The target was TmcE, a protein from Actinomycetes, and the sequence used here may represent only one of its domains. The binder was a 120-residue nanobody (VHH). The site was a largely helical surface, with a hydrophobic patch bordered by acidic side chains and lysines.

Target sequence: MFETLKEVLVDKLEADPEEITPEATVEDAGLDSLSIVELSIILEKDHAIAITDDELLAAPTIGDMARLMEERNAAL

Starting nanobody: QVQLQESGGGLVQAGGSLRLSCAASGSFSHILITDWDRQAPGKQRELVATIYRKGGTEYADSVKGRFTISRDNAKNTVYLQMNSLKPEDTAVYYCNALILMEDGRRVSYWGQGTQVTVSS

Residues were numbered sequentially along each chain, without an antibody numbering scheme. All structures and binding outcomes were computational predictions, and none was measured experimentally.

The target's hydrophobic patch comprised Leu34, Val37, Ile41 and Ile42. Around it lay Lys12, Ser35, Glu38, Ser40, Lys45 and Asp53 in helices, and Glu14, Gly30 and Asp32 in loops. The starting nanobody met this surface with all three complementarity-determining regions (CDRs). Each mutant was built on, and compared with, the best design available at that point, called the template. Mutations always refer to the nanobody.

## Mutant 1: L32V + R106H

Leu32 in CDR1 and Arg106 in CDR3 both rested against target Val37, and Arg106 also formed a salt bridge with target Asp53. The double mutant was inferior by the score and was not kept. No reliable binding mode emerged, so new contacts could not be assigned. Two shorter side chains may have left Val37 poorly covered, but the effects of the mutations could not be separated.

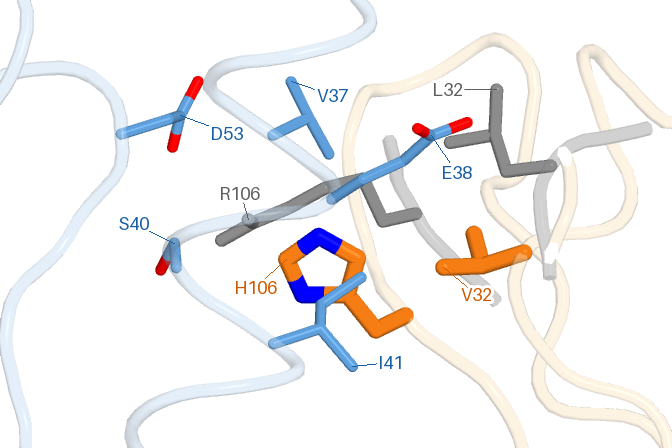
L32V + R106H near target Val37, Glu38, Ser40, Ile41 and Asp53, with old side chains in gray, new ones in orange and target residues in blue. In every panel, a dashed line is a polar contact in that particular model; the text goes by what most predictions agree on, which may be fewer bonds.

## Mutant 2: L98I

Leu98 in CDR3 lay against target Ile41. The change to isoleucine was expected to help binding, and this mutant became the template. Ile98 retained Ile41 and also reached target Lys45. Elsewhere, nanobody Arg53 exchanged a backbone hydrogen bond with target Glu38 for packing against it, while nanobody Ile33 lost contact with that glutamate. The different branching of isoleucine probably suited the surface between Ile41 and Lys45, whose long hydrocarbon stem offers a nonpolar contact.

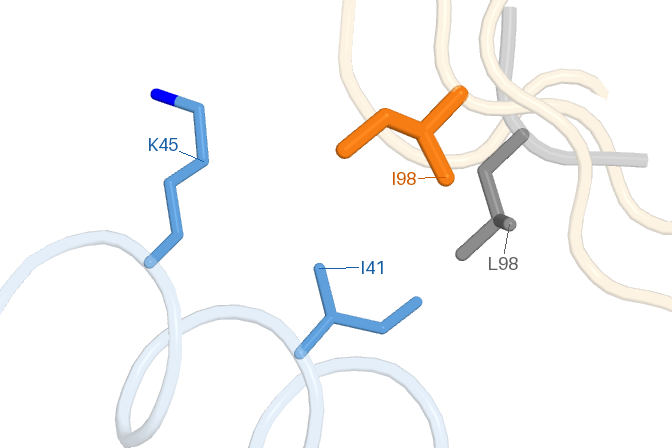
L98I beside target Ile41 and Lys45.

## Mutant 3: Y52W

Tyr52 in CDR2 packed against target Lys12 and Ile42. Tryptophan at this position was computed to be strongly unfavorable and was discarded. Trp52 touched the same two residues, although nanobody Ile98 lost its contact with target Lys45. So small a change in contacts did not account for the size of the penalty. The larger indole may have fitted less well, or the tyrosine hydroxyl may have mattered.

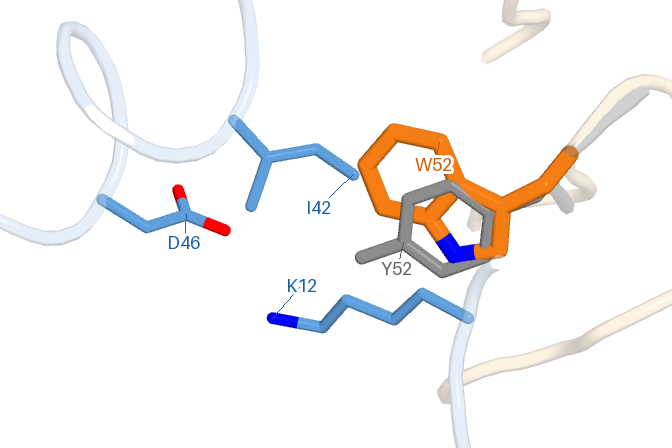
Y52W among target Lys12, Ile42 and Asp46.

## Mutant 4: G55N

Gly55 in CDR2 only grazed target Glu14. Asparagine was expected to hurt binding, so glycine was retained. Asn55 was just as peripheral, and the contacts offered no explanation. The loop may have favored a backbone conformation that glycine adopts more easily.

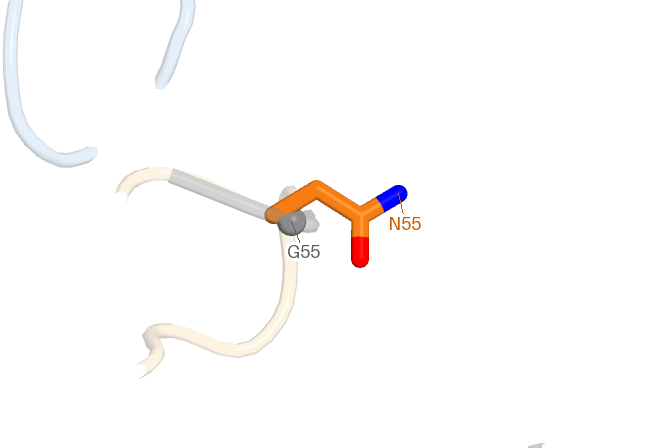
G55N, with no target residue close enough to be drawn.

## Mutant 5: Y52L

Leucine replaced the Tyr52 ring that lay against target Lys12 and Ile42. The mutant was far inferior by the score, and the template stood. The complex could not be modelled with confidence. Hydrophobicity alone was apparently insufficient here, perhaps because leucine lacks the reach and flat face of tyrosine.

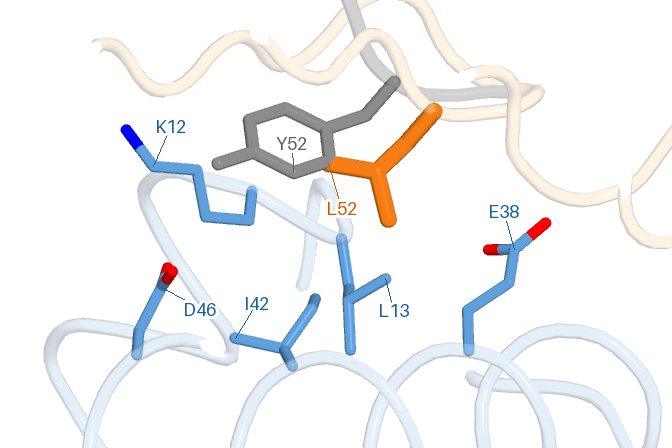
Y52L near target Lys12, Leu13, Glu38, Ile42 and Asp46.

## Mutant 6: Y52K + R53K

This mutant altered Tyr52, the partner of target Lys12 and Ile42, together with its CDR2 neighbor. Nanobody Arg53 formed salt bridges with target Asp32 and Glu38, packed against target Leu34 and Glu38, and hydrogen-bonded to target Ser35. The pair was expected to hurt binding severely and was rejected. No dependable pose was obtained. Lys52 would have placed a positive charge near target Lys12, and Lys53 could probably not engage as many partners as a guanidinium group. Because other replacements of Tyr52 had been damaging on their own, the cost of R53K remained unknown.

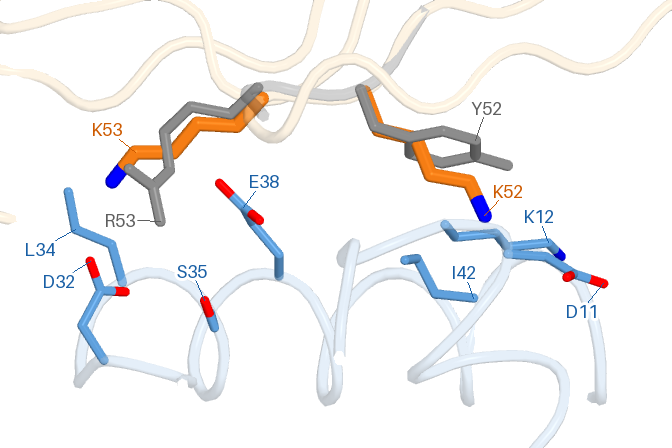
Y52K + R53K laid onto the template's pose, near target Lys12, Asp32, Leu34, Ser35, Glu38 and Ile42.

## Mutant 7: G56L

Gly56 in CDR2 made a backbone hydrogen bond with target Glu14. Introducing leucine was computed to be unfavorable, and the template was unchanged. Leu56 packed against target Asp11, Lys12 and Glu14, and nanobody Tyr52 gained a hydrogen bond to Lys12. However, the backbone bond to Glu14 disappeared, as did a hydrogen bond from nanobody Lys54 to the backbone of target Gly30. A bulky hydrophobic group probably displaced the loop from this polar edge, at a cost the added packing did not repay.

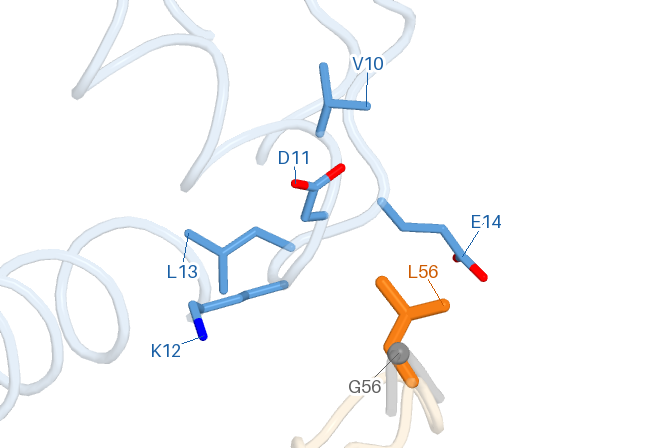
G56L alongside target Val10, Asp11, Lys12, Leu13 and Glu14.

## Mutant 8: R106V

In the template, Arg106 lay across target Val37 and Ile41 and paired with target Asp53. Valine was computed to be roughly neutral and was not adopted. Val106 lost the salt bridge and made only glancing contact with the two hydrophobic residues. The arginine's interactions therefore seemed dispensable, possibly because an exposed ion pair gains little over solvation by water.

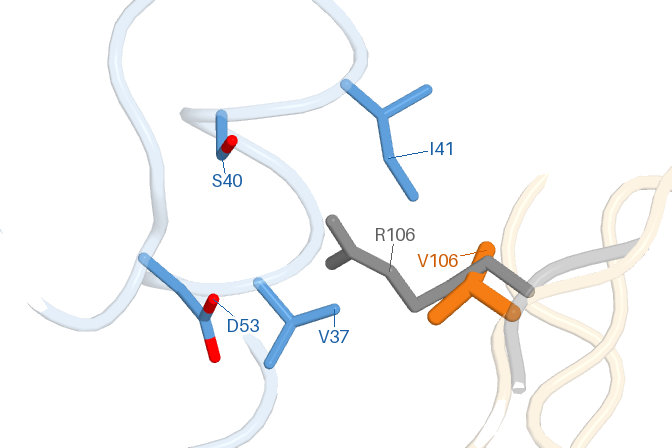
R106V near target Val37, Ser40, Ile41 and Asp53.

## Mutant 9: Y52W + R106K

Tyr52 contacted target Lys12 and Ile42, while Arg106 contacted target Val37, Ile41 and Asp53. Replacing both gave a design that was markedly inferior by the score, and it was set aside. Each new residue kept its predecessor's partners, including the salt bridge to Asp53, so the contacts did not explain the decline. Y52W alone had caused a large drop on this template and was the likely source, which left the effect of R106K unresolved.

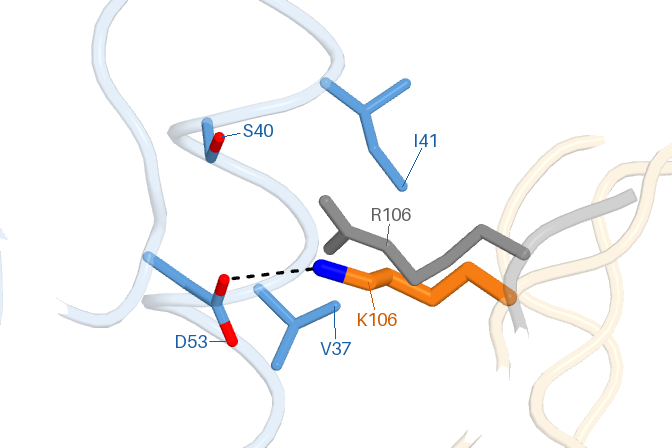
The R106K mutation of this pair, near target Val37, Ser40, Ile41 and Asp53.

## Mutant 10: G56A

Alanine added a methyl group at Gly56, whose backbone was hydrogen-bonded to target Glu14. The mutation was computed to be favorable and was carried forward with L98I in the new template. Ala56 preserved that bond and gained packing against target Lys12. The bond between nanobody Lys54 and target Gly30 was lost, as it had been with leucine, so that loss was unlikely to have decided either result. A methyl group was probably small enough to add contact without pulling the backbone away from Glu14.

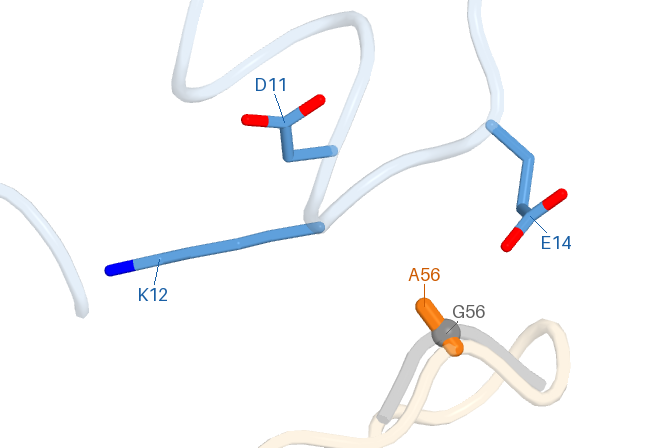
G56A beside target Asp11, Lys12 and Glu14.

## Mutant 11: Y52W

Tryptophan was introduced into the Ala56 template, where Tyr52 still rested on target Lys12 and Ile42. It was expected to hurt binding greatly, and tyrosine stayed. Trp52 kept both partners, but packing was lost between nanobody Glu58 and target Lys12 and between nanobody Ile98 and target Lys45. The larger ring may have shifted the interface slightly, although these losses again seemed modest for such a penalty.

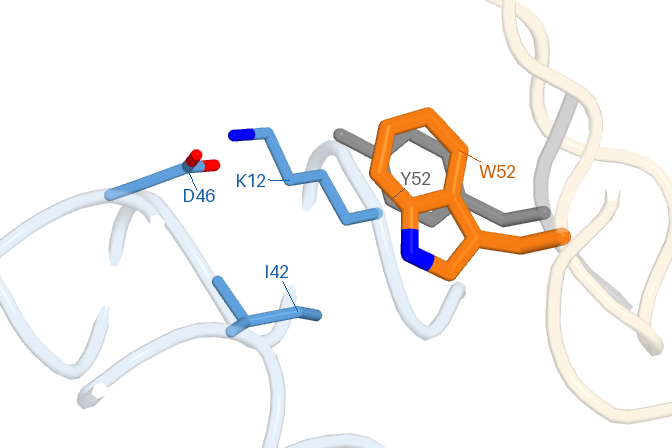
Y52W in the Ala56 background, with target Lys12, Ile42 and Asp46.

## Mutant 12: L32Y

Nanobody Leu32 packed against target Glu38 in this template. The tyrosine mutant was inferior by the score and went no further. Tyr32 spread across target Leu34, Val37, Glu38 and Ile41. Nanobody Ile33 regained contact with Glu38, and nanobody Arg53 traded its packing on that residue for a backbone hydrogen bond. The broader contacts did not explain the result, though a rigid ring with a polar tip may have fitted this central patch less comfortably than leucine.

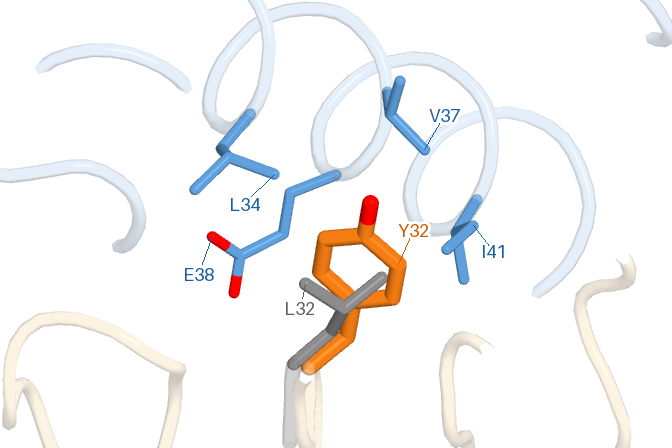
L32Y over target Leu34, Val37, Glu38 and Ile41.

## Mutant 13: I98Y + R106K

In CDR3, Ile98 touched target Ile41 and Lys45, and Arg106 touched target Val37, Ile41 and Asp53. The double mutant was superior by the score and became the template, with Ala56 retained. Tyr98 kept both partners, while Lys106 preserved the packing and salt bridge and added a hydrogen bond to target Ser40. In CDR1, Leu32 moved from target Glu38 onto target Val37 and Ile41, and Ile33 picked up Glu38. Nanobody Arg53 lost its packing against Glu38, and nanobody Glu58 lost its salt bridge with target Lys12. An aromatic face against the Lys45 stem, the new hydrogen bond and better seating of CDR1 could all have contributed, but neither mutation was tested alone.

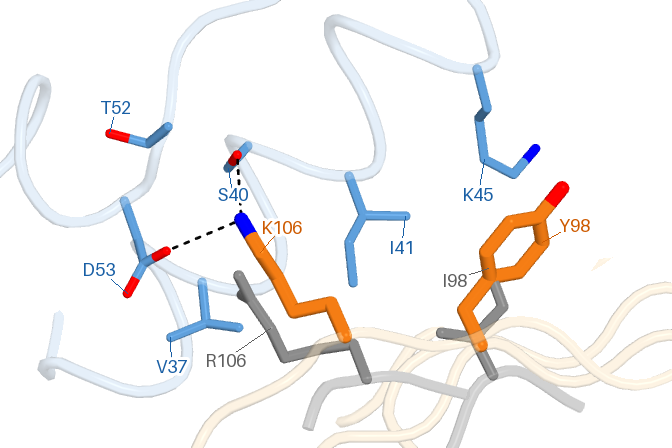
I98Y + R106K with target Val37, Ser40, Ile41, Lys45, Thr52 and Asp53.

## Mutant 14: Y52D

Aspartate replaced Tyr52, which remained in contact with target Lys12 and Ile42. The change was computed to be highly unfavorable and was not retained. The prediction did not settle on a credible complex. A short carboxylate probably could not cover Ile42, and repulsion from nearby target Glu38 and Asp46 may have outweighed any attraction to Lys12.

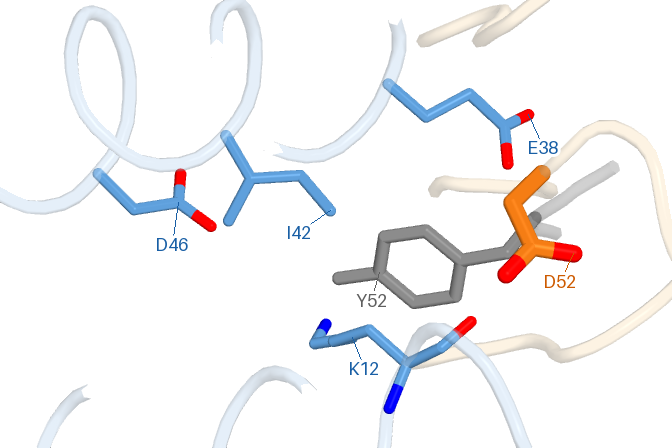
Y52D among target Lys12, Glu38, Ile42 and Asp46.

## Mutant 15: R53P

Nanobody Arg53 formed salt bridges with target Asp32 and Glu38, packed against target Leu34, hydrogen-bonded to target Ser35 and made a backbone hydrogen bond with Glu38. Proline was expected to hurt binding substantially, so arginine was kept. The mutant's placement on the target was too uncertain to interpret. Proline removes both the charge and the backbone NH and restricts the loop, so the loss probably reflected several defects at once.

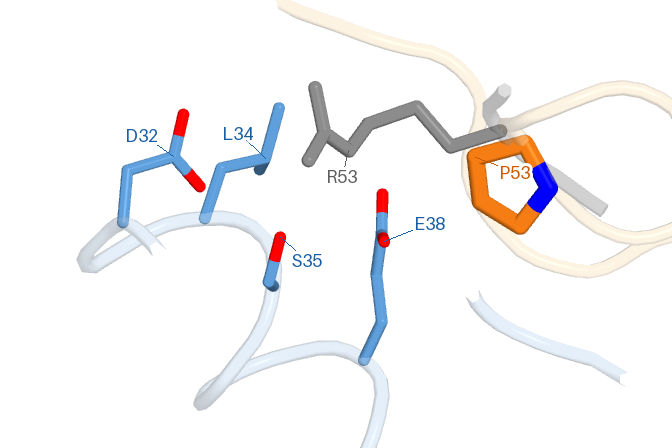
R53P near target Asp32, Leu34, Ser35 and Glu38.

## Mutant 16: Y52S

Serine kept a hydroxyl at position 52 but removed the ring that contacted target Lys12 and Ile42. By the score, this mutant was much inferior to the template, which was retained. Ser52 only brushed target Lys12 and Glu38. Nanobody Leu32 and Ile33 both left target Ile41, gaining packing and a backbone hydrogen bond, respectively, with Glu38. Nanobody Arg53 lost its salt bridge to Glu38, and nanobody Glu58 approached the like-charged target Asp11. These changes suggested that the tyrosine helped to position the surrounding interface.

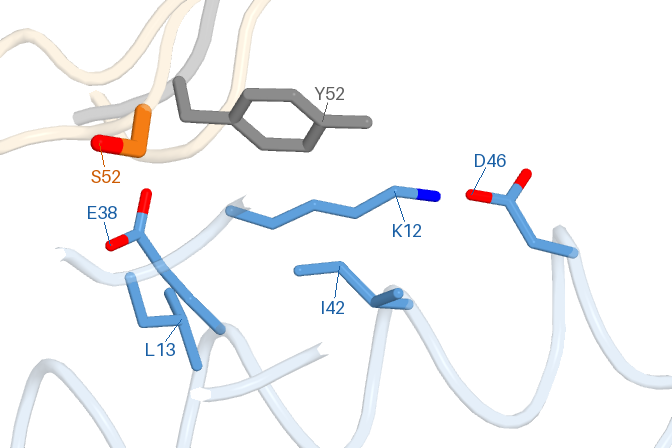
Y52S near target Lys12, Leu13, Glu38, Ile42 and Asp46.

## Best design and preferences of the site

The best design was mutant 13, which carried G56A + L98Y + R106K relative to the starting nanobody. It was far superior to the start by the score, and its interface was predicted with confidence.

Final sequence: QVQLQESGGGLVQAGGSLRLSCAASGSFSHILITDWDRQAPGKQRELVATIYRKGATEYADSVKGRFTISRDNAKNTVYLQMNSLKPEDTAVYYCNAYILMEDGRKVSYWGQGTQVTVSS

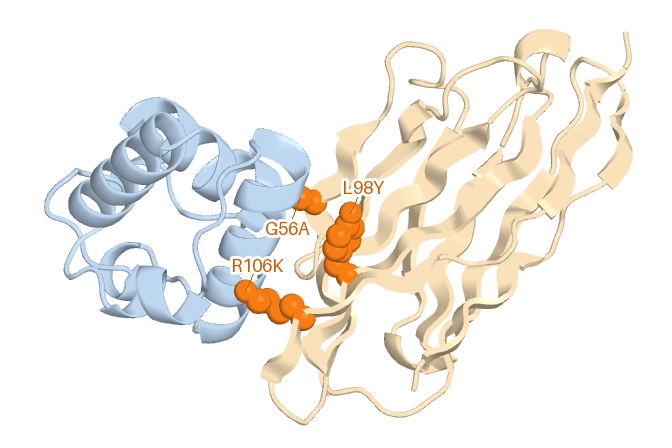
The final complex, with the target in pale blue, the nanobody in pale orange and the side chains that differ from the start as orange spheres.

The predictions most clearly favored keeping the nanobody's CDR2 anchors. Tyr52, against target Lys12 and Ile42, tolerated none of the larger, aliphatic, small or charged replacements tried. Arg53 suited the acidic region formed by target Asp32 and Glu38, although the evidence came only from proline and a double mutant. At the polar edge, the predictions favored glycine at nanobody position 55 and alanine at 56, which added contact while keeping the backbone bond to target Glu14.

Over the hydrophobic patch, nanobody Leu32 was preferred to tyrosine and covered target Val37 and Ile41. Nanobody His30 and Ile33 also packed on this patch, and nanobody Asp35 paired with target Lys45, but these three were never varied. Position 98 favored a side chain spanning target Ile41 and Lys45, either isoleucine or, in combination with Lys106, tyrosine. Position 106 appeared more permissive, since its salt bridge to target Asp53 could be removed with little predicted effect. Overall, the predictions favored close fit over additional contacts, and argued against replacing nanobody Tyr52, putting proline at 53 or adding bulk at 32 or 56.